# Side-chain swaps in an antibody Fv against a STAS domain protein

The target is a STAS domain-containing protein from Planctomycetaceae: MSTLQCTEPQTSLRVIELLSLPSEEIDAQFRQMEEVEIIDFGHVESVTSWFIASLAKSLLERTSSSPELQIVSTTDQVQRTLTACGLSEFIN

The starting binder is an antibody Fv: VH: QVQLVQSGAEVKKPGASVKVSCKASGYTFTSHIMHWVRQAPGQGLEWMGNILLAFGFANYAEKFKNRVTMTRDTSISTAYMELSRLRSDDTAVYYCARNEKGISFAYWGQGTLVTVSS VL: DIVMTQSPLSLPVTPGEPASISCRSSQNLNDRNRRRKLEWYLQKPGQSPQLLIYKASNRASGVPDRFSGSGSGTDFTLKISRVEAEDVGVYYCFQSFRRQKTFGQGTKVEIK

Folding the sequences together gives this model.
Amino acid sequence: MSTLQCTEPQTSLRVIELLSLPSEEIDAQFRQMEEVEIIDFGHVESVTSWFIASLAKSLLERTSSSPELQIVSTTDQVQRTLTACGLSEFIN
Amino acid sequence: QVQLVQSGAEVKKPGASVKVSCKASGYTFTSHIMHWVRQAPGQGLEWMGNILLAFGFANYAEKFKNRVTMTRDTSISTAYMELSRLRSDDTAVYYCARNEKGISFAYWGQGTLVTVSS
Amino acid sequence: DIVMTQSPLSLPVTPGEPASISCRSSQNLNDRNRRRKLEWYLQKPGQSPQLLIYKASNRASGVPDRFSGSGSGTDFTLKISRVEAEDVGVYYCFQSFRRQKTFGQGTKVEIK
């Protein structure tokens, strides 16, 4: 596969696309974020506390080989929630 | 105004554990990441890990991963670092330091000297 | 793990002269997201460390303009255009590009 086809890692994760998934699938996506550079909150007005906790855990547990990611396209409400939870350093 | 006040100096025997506290004031405690950094006498700074204070999730430096625990008590705005199975080369000043956006160590505690000797 | 290597480790200076401290990373700290999470700290004798520079080149509040930071990738530099007596102490670079965060070994600046 890698020798015969382009294998580009996903660099952007769109939160709106995650919110339709079961919670265990969302958690699995966050655990696989090692090459993700951007978490895009476009069209997202609010998120559950569980979602924020799952994201926070993954952000803190990323390996040293991965670039530090950014959270973008947040509404004021989402931005306030992330800031209250100590995640402001990830907001672009 | 932001203040980080650490617990007092401690003297420990090899094999014991030490738990250093860091009490925060002047800001919303849970809106930040707290780091722990140590400095052996005459040596450089060494990052030990950090904790996301809202959730209590911690990330430890590999060197300390099996001996360090970082916790907090949000009801008293206090972070803790516990180092177990102490040895003489754990003699150091231990600092807590709070982040700001774009800055890892914006505010520092005064340091806590831990001396490990027989 | 990323090793941050400072040079020189000891820097005796004459007041009024420039000083330059190098910090090199063992891995390319690629700034794809333009975050440049490289910081410089000064520890004066008997004190807790204090922030000088964040994001590689931004001076912290209250830091004199004789201090400047630059660099990207693997090579970062702190410059003091004219060293003053109050600038003595140990200077550390710190990378926060990765989850495993690391300091350089420190550069002791002292008056000769």

HC and LC mark residues of the binder's heavy and light chains, and residues without either prefix belong to the target. Numbering runs sequentially along each chain rather than following an antibody scheme. All structures and binding outcomes here are computed, not measured.

The site has two parts. The heavy chain covers a largely hydrophobic, helical patch that includes I52, A53, A56, L60, A84, C85 and L87. The light chain brings several basic side chains to the polar loop from R62 to E68 and its surroundings. Each design is compared with the parent sequence, meaning the best one so far.

## Design 1: HC A58T and LC K37R

With HC A58T and LC K37R, the predicted verdict is an equivalent binder. HC 58, in CDR-H2, only grazes L60 as either alanine or threonine. In CDR-L1, LC K37 packs against E68 and forms a salt bridge with it. Arginine loses the packing but keeps the bridge, so either cation seems to serve. Neither swap is kept.

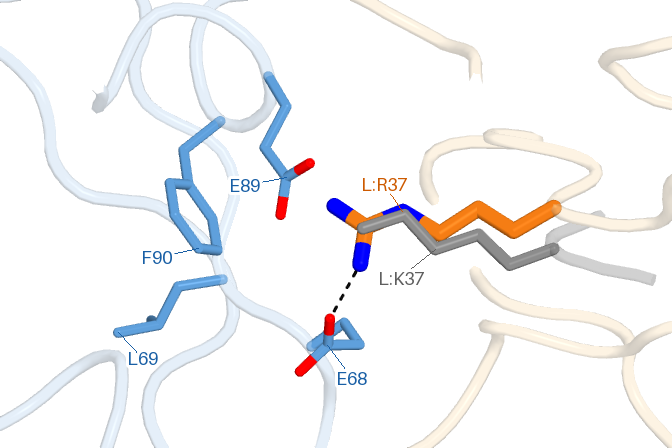
LC K37R near target E68, L69, E89 and F90, with the old side chain gray, the new one orange and target residues blue. In every panel, a dashed line is a polar contact in that particular model; the text goes by what most predictions agree on, which may be fewer bonds.

## Design 2: HC A54F and LC F97Y

The predicted outcome of HC A54F with LC F97Y is no real change in binding. Phenylalanine at HC 54 rests on C85, as alanine does, and finds no further partner for its ring. LC 97, in CDR-L3, merely brushes E68 with or without the hydroxyl. LC R35 loses its packing and hydrogen bond with E68 at no evident net cost. The parent sequence stands.

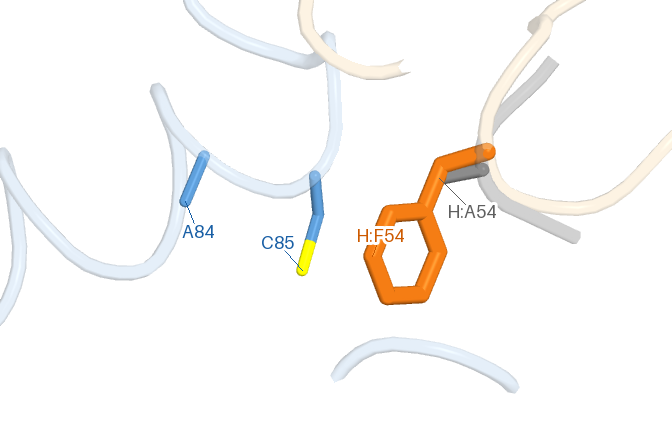
HC A54F beside target A84 and C85.

## Design 3: HC L52W

For the HC L52W variant, predicted affinity declines sharply. The leucine, in CDR-H2, packs against G86 and L87, whereas the tryptophan variant cannot be placed on the target with confidence. Glycine lets a neighbor come right up to the backbone, and a bulky indole probably overfills so close a fit. Leucine stays.

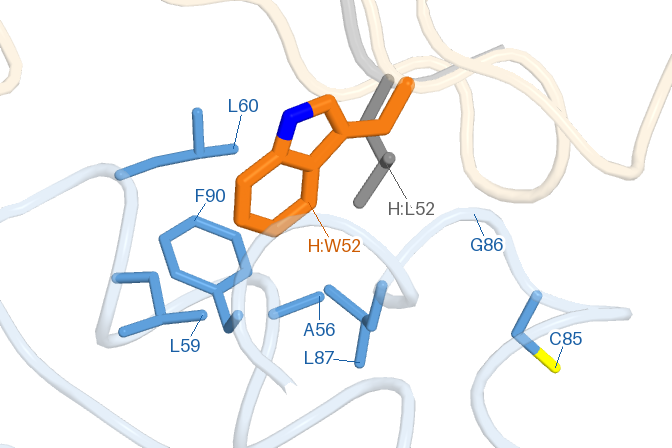
HC L52W among target A56, L59, L60, C85, G86 and L87.

## Design 4: HC I33F and HC F55G

If you make HC I33F and HC F55G, predicted binding goes down steeply. In the parent sequence, HC I33 of CDR-H1 lies against E89, while HC F55 spreads over I52, A53, A56 and C85. The variant has no reliable bound arrangement. Glycine removes a ring well suited to that nonpolar surface, but crowding at HC 33 could also contribute. Both swaps are dropped.

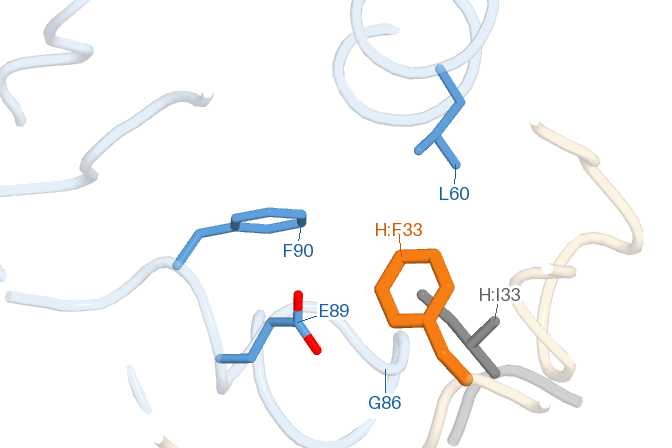
HC I33F near target L60, G86, E89 and F90.

## Design 5: HC F55W and LC N33H

The swaps HC F55W and LC N33H modify the binder, and its predicted affinity falls. The original residues pack on the helical patch and on Q70, respectively, and the new complex is too uncertain to describe. Tryptophan may be too large for the space phenylalanine fills, though the histidine cannot be ruled out as the cause. The parent sequence is unchanged.

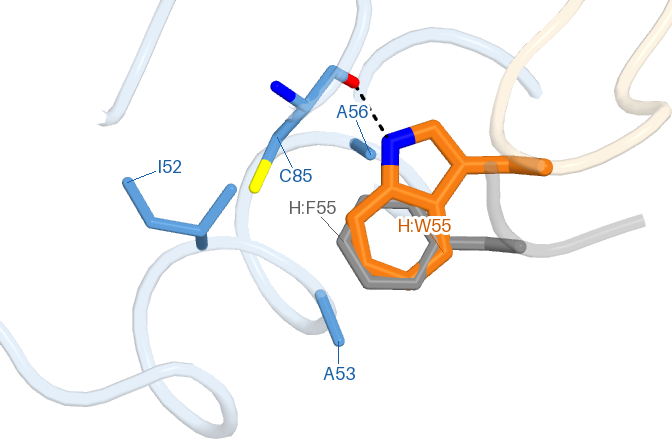
HC F55W against target I52, A53, A56 and C85.

## Design 6: LC R34G

For LC R34G, the predicted verdict is a binder on a par with the parent sequence. Neither arginine nor glycine makes a lasting target contact at this CDR-L1 position. Neighboring LC R35 loses its hydrogen bonds to the backbone of E68 and L69, which suggests that these contribute little. The swap is not kept.

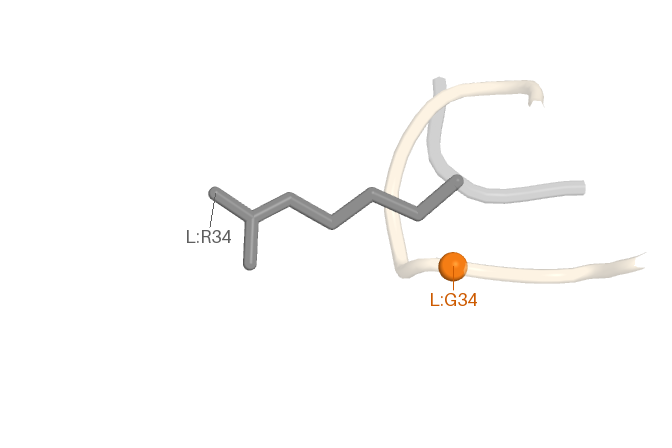
LC R34G, with no target residue close enough to be drawn.

## Design 7: LC R98P

The predicted outcome of LC R98P is a gain in binding. The arginine, in CDR-L3, packs on S64 and hydrogen bonds to its backbone, while proline only skims R62, T63 and S64. LC F97 now packs on S64, but LC N33 leaves Q70 and LC R35 loses its hydrogen bonds to the E68 and L69 backbone.

The contacts alone do not explain the gain. Proline restricts the backbone and may hold CDR-L3 in a suitable shape, and it also removes a positive charge near R62. This design becomes the parent sequence.

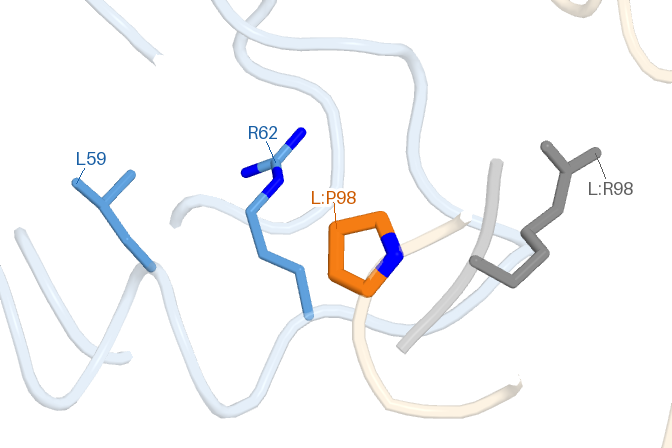
LC R98P near target L59 and R62, with the old binder laid onto the new pose.

## Design 8: HC L52N and LC R35D

For the variant with HC L52N and LC R35D, predicted affinity drops greatly. HC L52 now packs on L60 as well as G86 and L87, and LC R35 packs on E68. After the swaps, no dependable binding mode emerges. Asparagine puts a polar amide on a hydrophobic surface, and aspartate brings a negative charge toward a glutamate. Either could be responsible, and both are discarded.

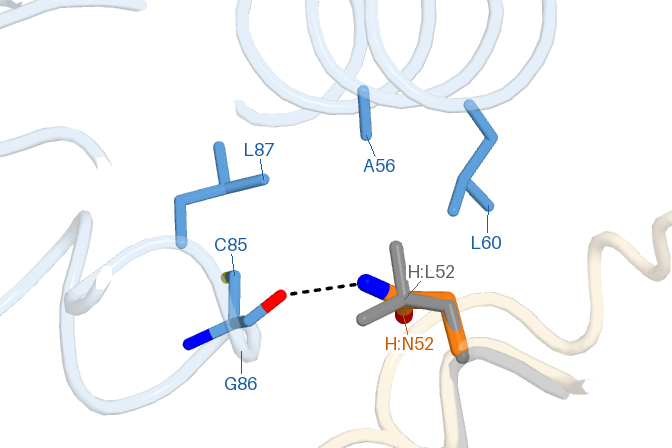
HC L52N among target A56, L60, C85, G86 and L87.

## Design 9: HC A58T and LC R99K

If you make HC A58T and LC R99K, predicted binding goes up. HC 58 has no persistent target contact before or after. LC R99 packs on E61 and R62, whereas lysine packs on E61 and T63 and forms a backbone-to-backbone hydrogen bond with R62. Alongside it, LC P98 gains packing on R62 and LC Q100 on T63.

The slimmer cation may let CDR-L3 settle closer to the target loop. That makes LC R99K the likelier contributor, but neither swap is tested alone. Both enter the parent sequence.

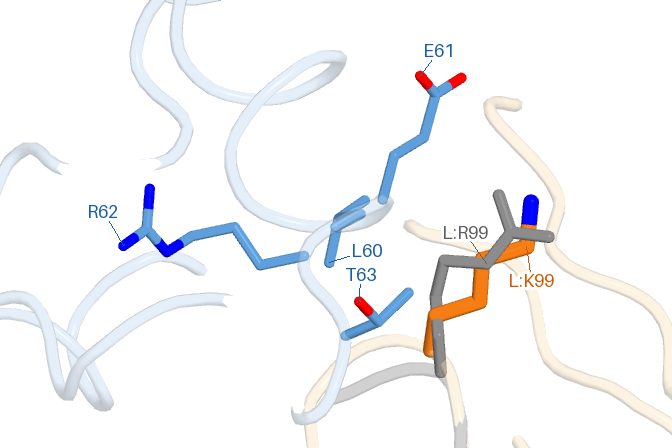
LC R99K beside target L60, E61, R62 and T63.

## Design 10: HC N59V

When HC N59V modifies the binder, its predicted affinity holds steady. The asparagine, in CDR-H2, hydrogen bonds to the backbone of L60, and valine packs on that residue instead. HC F57 also gains contact with L60, while LC Q100 loses its packing on T63. These exchanges appear to balance, and asparagine is retained.

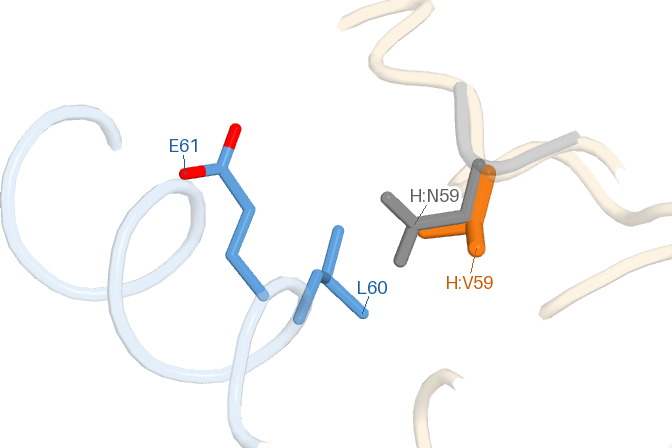
HC N59V beside target L60 and E61.

## Design 11: HC K101Y and LC Q100N

With HC K101Y and LC Q100N, the predicted verdict is a severely impaired binder. HC K101, in CDR-H3, packs on S88 and hydrogen bonds to the I91 backbone. Tyrosine packs on S88 and E89 but lacks that bond. LC Q100 packs on T63 and hydrogen bonds to S64, including its backbone, while asparagine, one methylene shorter, keeps no steady contact.

The backbone hydrogen bonds from HC G102 to E89 and from LC R32 to E68 also disappear. Both chains lose polar anchors, so the blame cannot be assigned to one swap. Neither is carried forward.

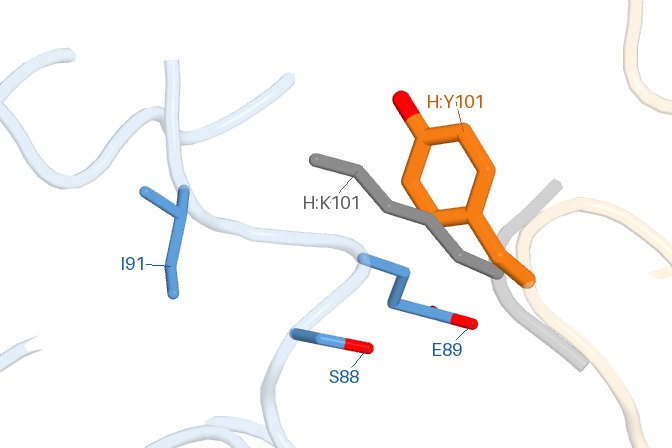
HC K101Y near target S88, E89 and I91.

## Design 12: LC P98W

The predicted outcome of LC P98W is a loss of binding. Proline now packs on L60 and R62, but tryptophan lies against S65, S66 and P67, and the binder shifts on the target. HC L52 gains L87, and HC F57 trades A53 for L60 and E61. The hydrogen bonds from HC K101 to I91 and from LC Q27 to S64 are lost. Like arginine, tryptophan is larger and leaves the backbone freer than proline, which may explain why both do less well. Proline stays.

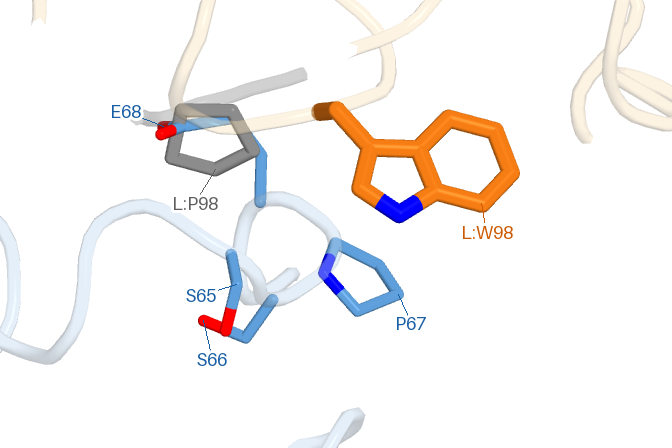
LC P98W beside target S65, S66, P67 and E68, with the old binder laid onto the new pose.

## Design 13: HC I103T

For the HC I103T variant, predicted affinity declines. The isoleucine, in CDR-H3, has only a glancing contact with E89, and threonine has no steady one. LC R32 gains a salt bridge with E37 but loses hydrogen bonds to the backbone of S65 and E68. So slight a direct contact hardly accounts for the result, and isoleucine may instead support the binder's own loops. The swap is dropped.

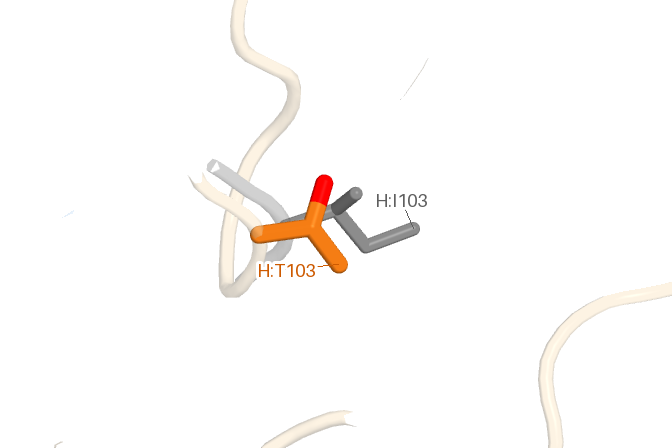
HC I103T, with no target residue near enough to be drawn.

## Design 14: HC L52V

If you make HC L52V, predicted binding goes down a long way. Leucine packs on L60 and G86 in the current parent sequence, and the valine variant finds no convincing placement. Valine is hydrophobic too, but shorter and branched nearer the backbone. Taken with tryptophan and asparagine, this suggests a need for leucine's particular shape as well as its nonpolar character. Leucine remains.

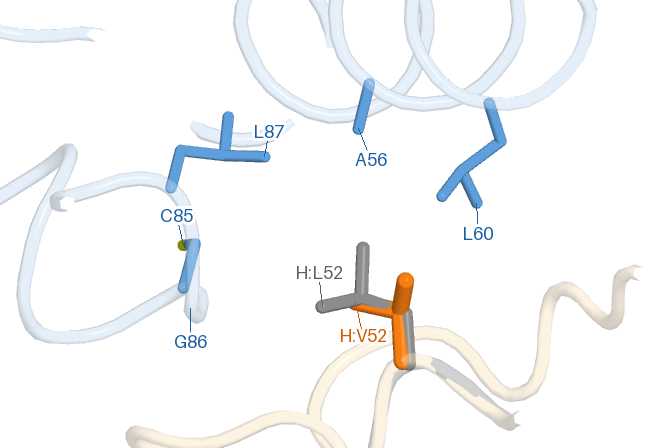
HC L52V among target A56, L60, C85, G86 and L87.

## Design 15: HC S31T and HC I33Y

With HC S31T and HC I33Y modifying CDR-H1, predicted affinity falls heavily. Threonine keeps the serine's packing on A84 but not its hydrogen bond to the A84 backbone. HC I33 now just grazes L60 and G86, whereas tyrosine packs on L60 and E89 and hydrogen bonds to E89.

Elsewhere, the backbone bonds from HC G102 to E89 and from LC R32 to E68 vanish, as does the packing of LC P98 on R62. A ring at HC 33 may wedge the surfaces apart, which would also fit Design 4, but both designs carry a second swap. The parent sequence stands.

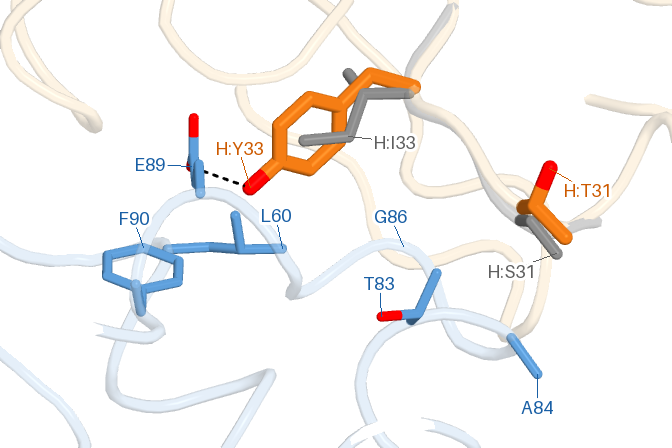
HC S31T and HC I33Y near target L60, T83, A84, G86, E89 and F90.

## Design 16: LC Q27F

For LC Q27F, the predicted verdict is an equivalent binder. The glutamine, in CDR-L1, hydrogen bonds to S64, and phenylalanine packs against it instead, while LC P98 loses its packing on R62. The position seems to accept either kind of contact. The swap is not kept.

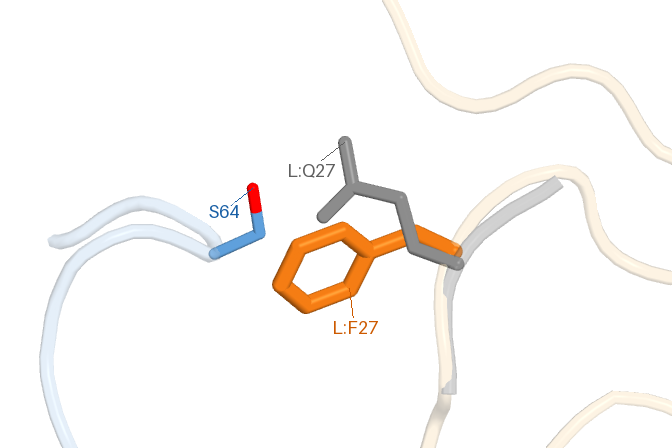
LC Q27F beside target S64.

## The binder with HC A58T, LC R98P and LC R99K

The best sequence overall is Design 9: VH: QVQLVQSGAEVKKPGASVKVSCKASGYTFTSHIMHWVRQAPGQGLEWMGNILLAFGFTNYAEKFKNRVTMTRDTSISTAYMELSRLRSDDTAVYYCARNEKGISFAYWGQGTLVTVSS VL: DIVMTQSPLSLPVTPGEPASISCRSSQNLNDRNRRRKLEWYLQKPGQSPQLLIYKASNRASGVPDRFSGSGSGTDFTLKISRVEAEDVGVYYCFQSFPKQKTFGQGTKVEIK

It is predicted to bind far better than the starting Fv, and its interface is modelled with confidence.

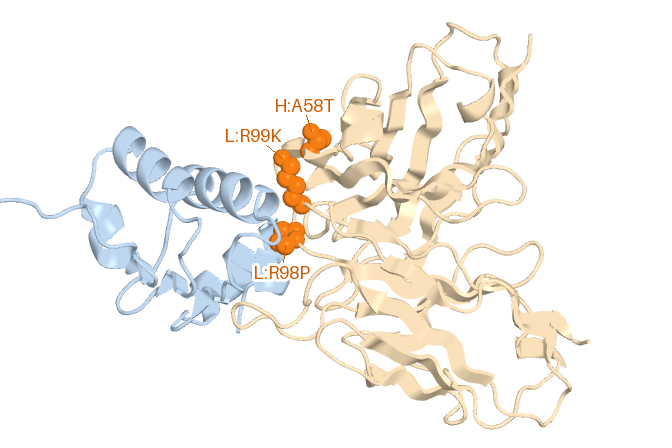
The whole final complex, with the target pale blue, the binder pale orange and the side chains that differ from the start as orange spheres.

## What this target wants from a binder

On the helical patch, the predictions favor closely fitted hydrophobic side chains: leucine at HC 52 against L60 and G86, and phenylalanine at HC 55 over I52, A53, A56 and C85. HC F57 extends this packing, though it is never varied. Around the patch, the favored design hydrogen bonds to the target backbone through HC S31 at A84 and HC K101 at I91.

Along the polar loop, the predictions favor a compact, rigid proline at LC 98, lysine at LC 99 (tested only with HC A58T) and glutamine at LC 100 reaching S64. Either lysine or arginine at LC 37 appears able to pair with E68. HC 54, HC 59 and LC 27 tolerate the alternatives tried, without benefit.

The predictions argue against larger, smaller or polar replacements for HC L52, tryptophan at LC 98 and threonine in place of HC I103. On the weaker evidence of paired swaps, they also disfavor replacing HC F55, rings at HC 33 or HC 101, a shorter amide at LC 100 and an acid at LC 35. Several poorer designs gain a local contact while losing backbone hydrogen bonds elsewhere, notably between LC R32 and E68, so the predictions favor swaps that leave those bonds intact.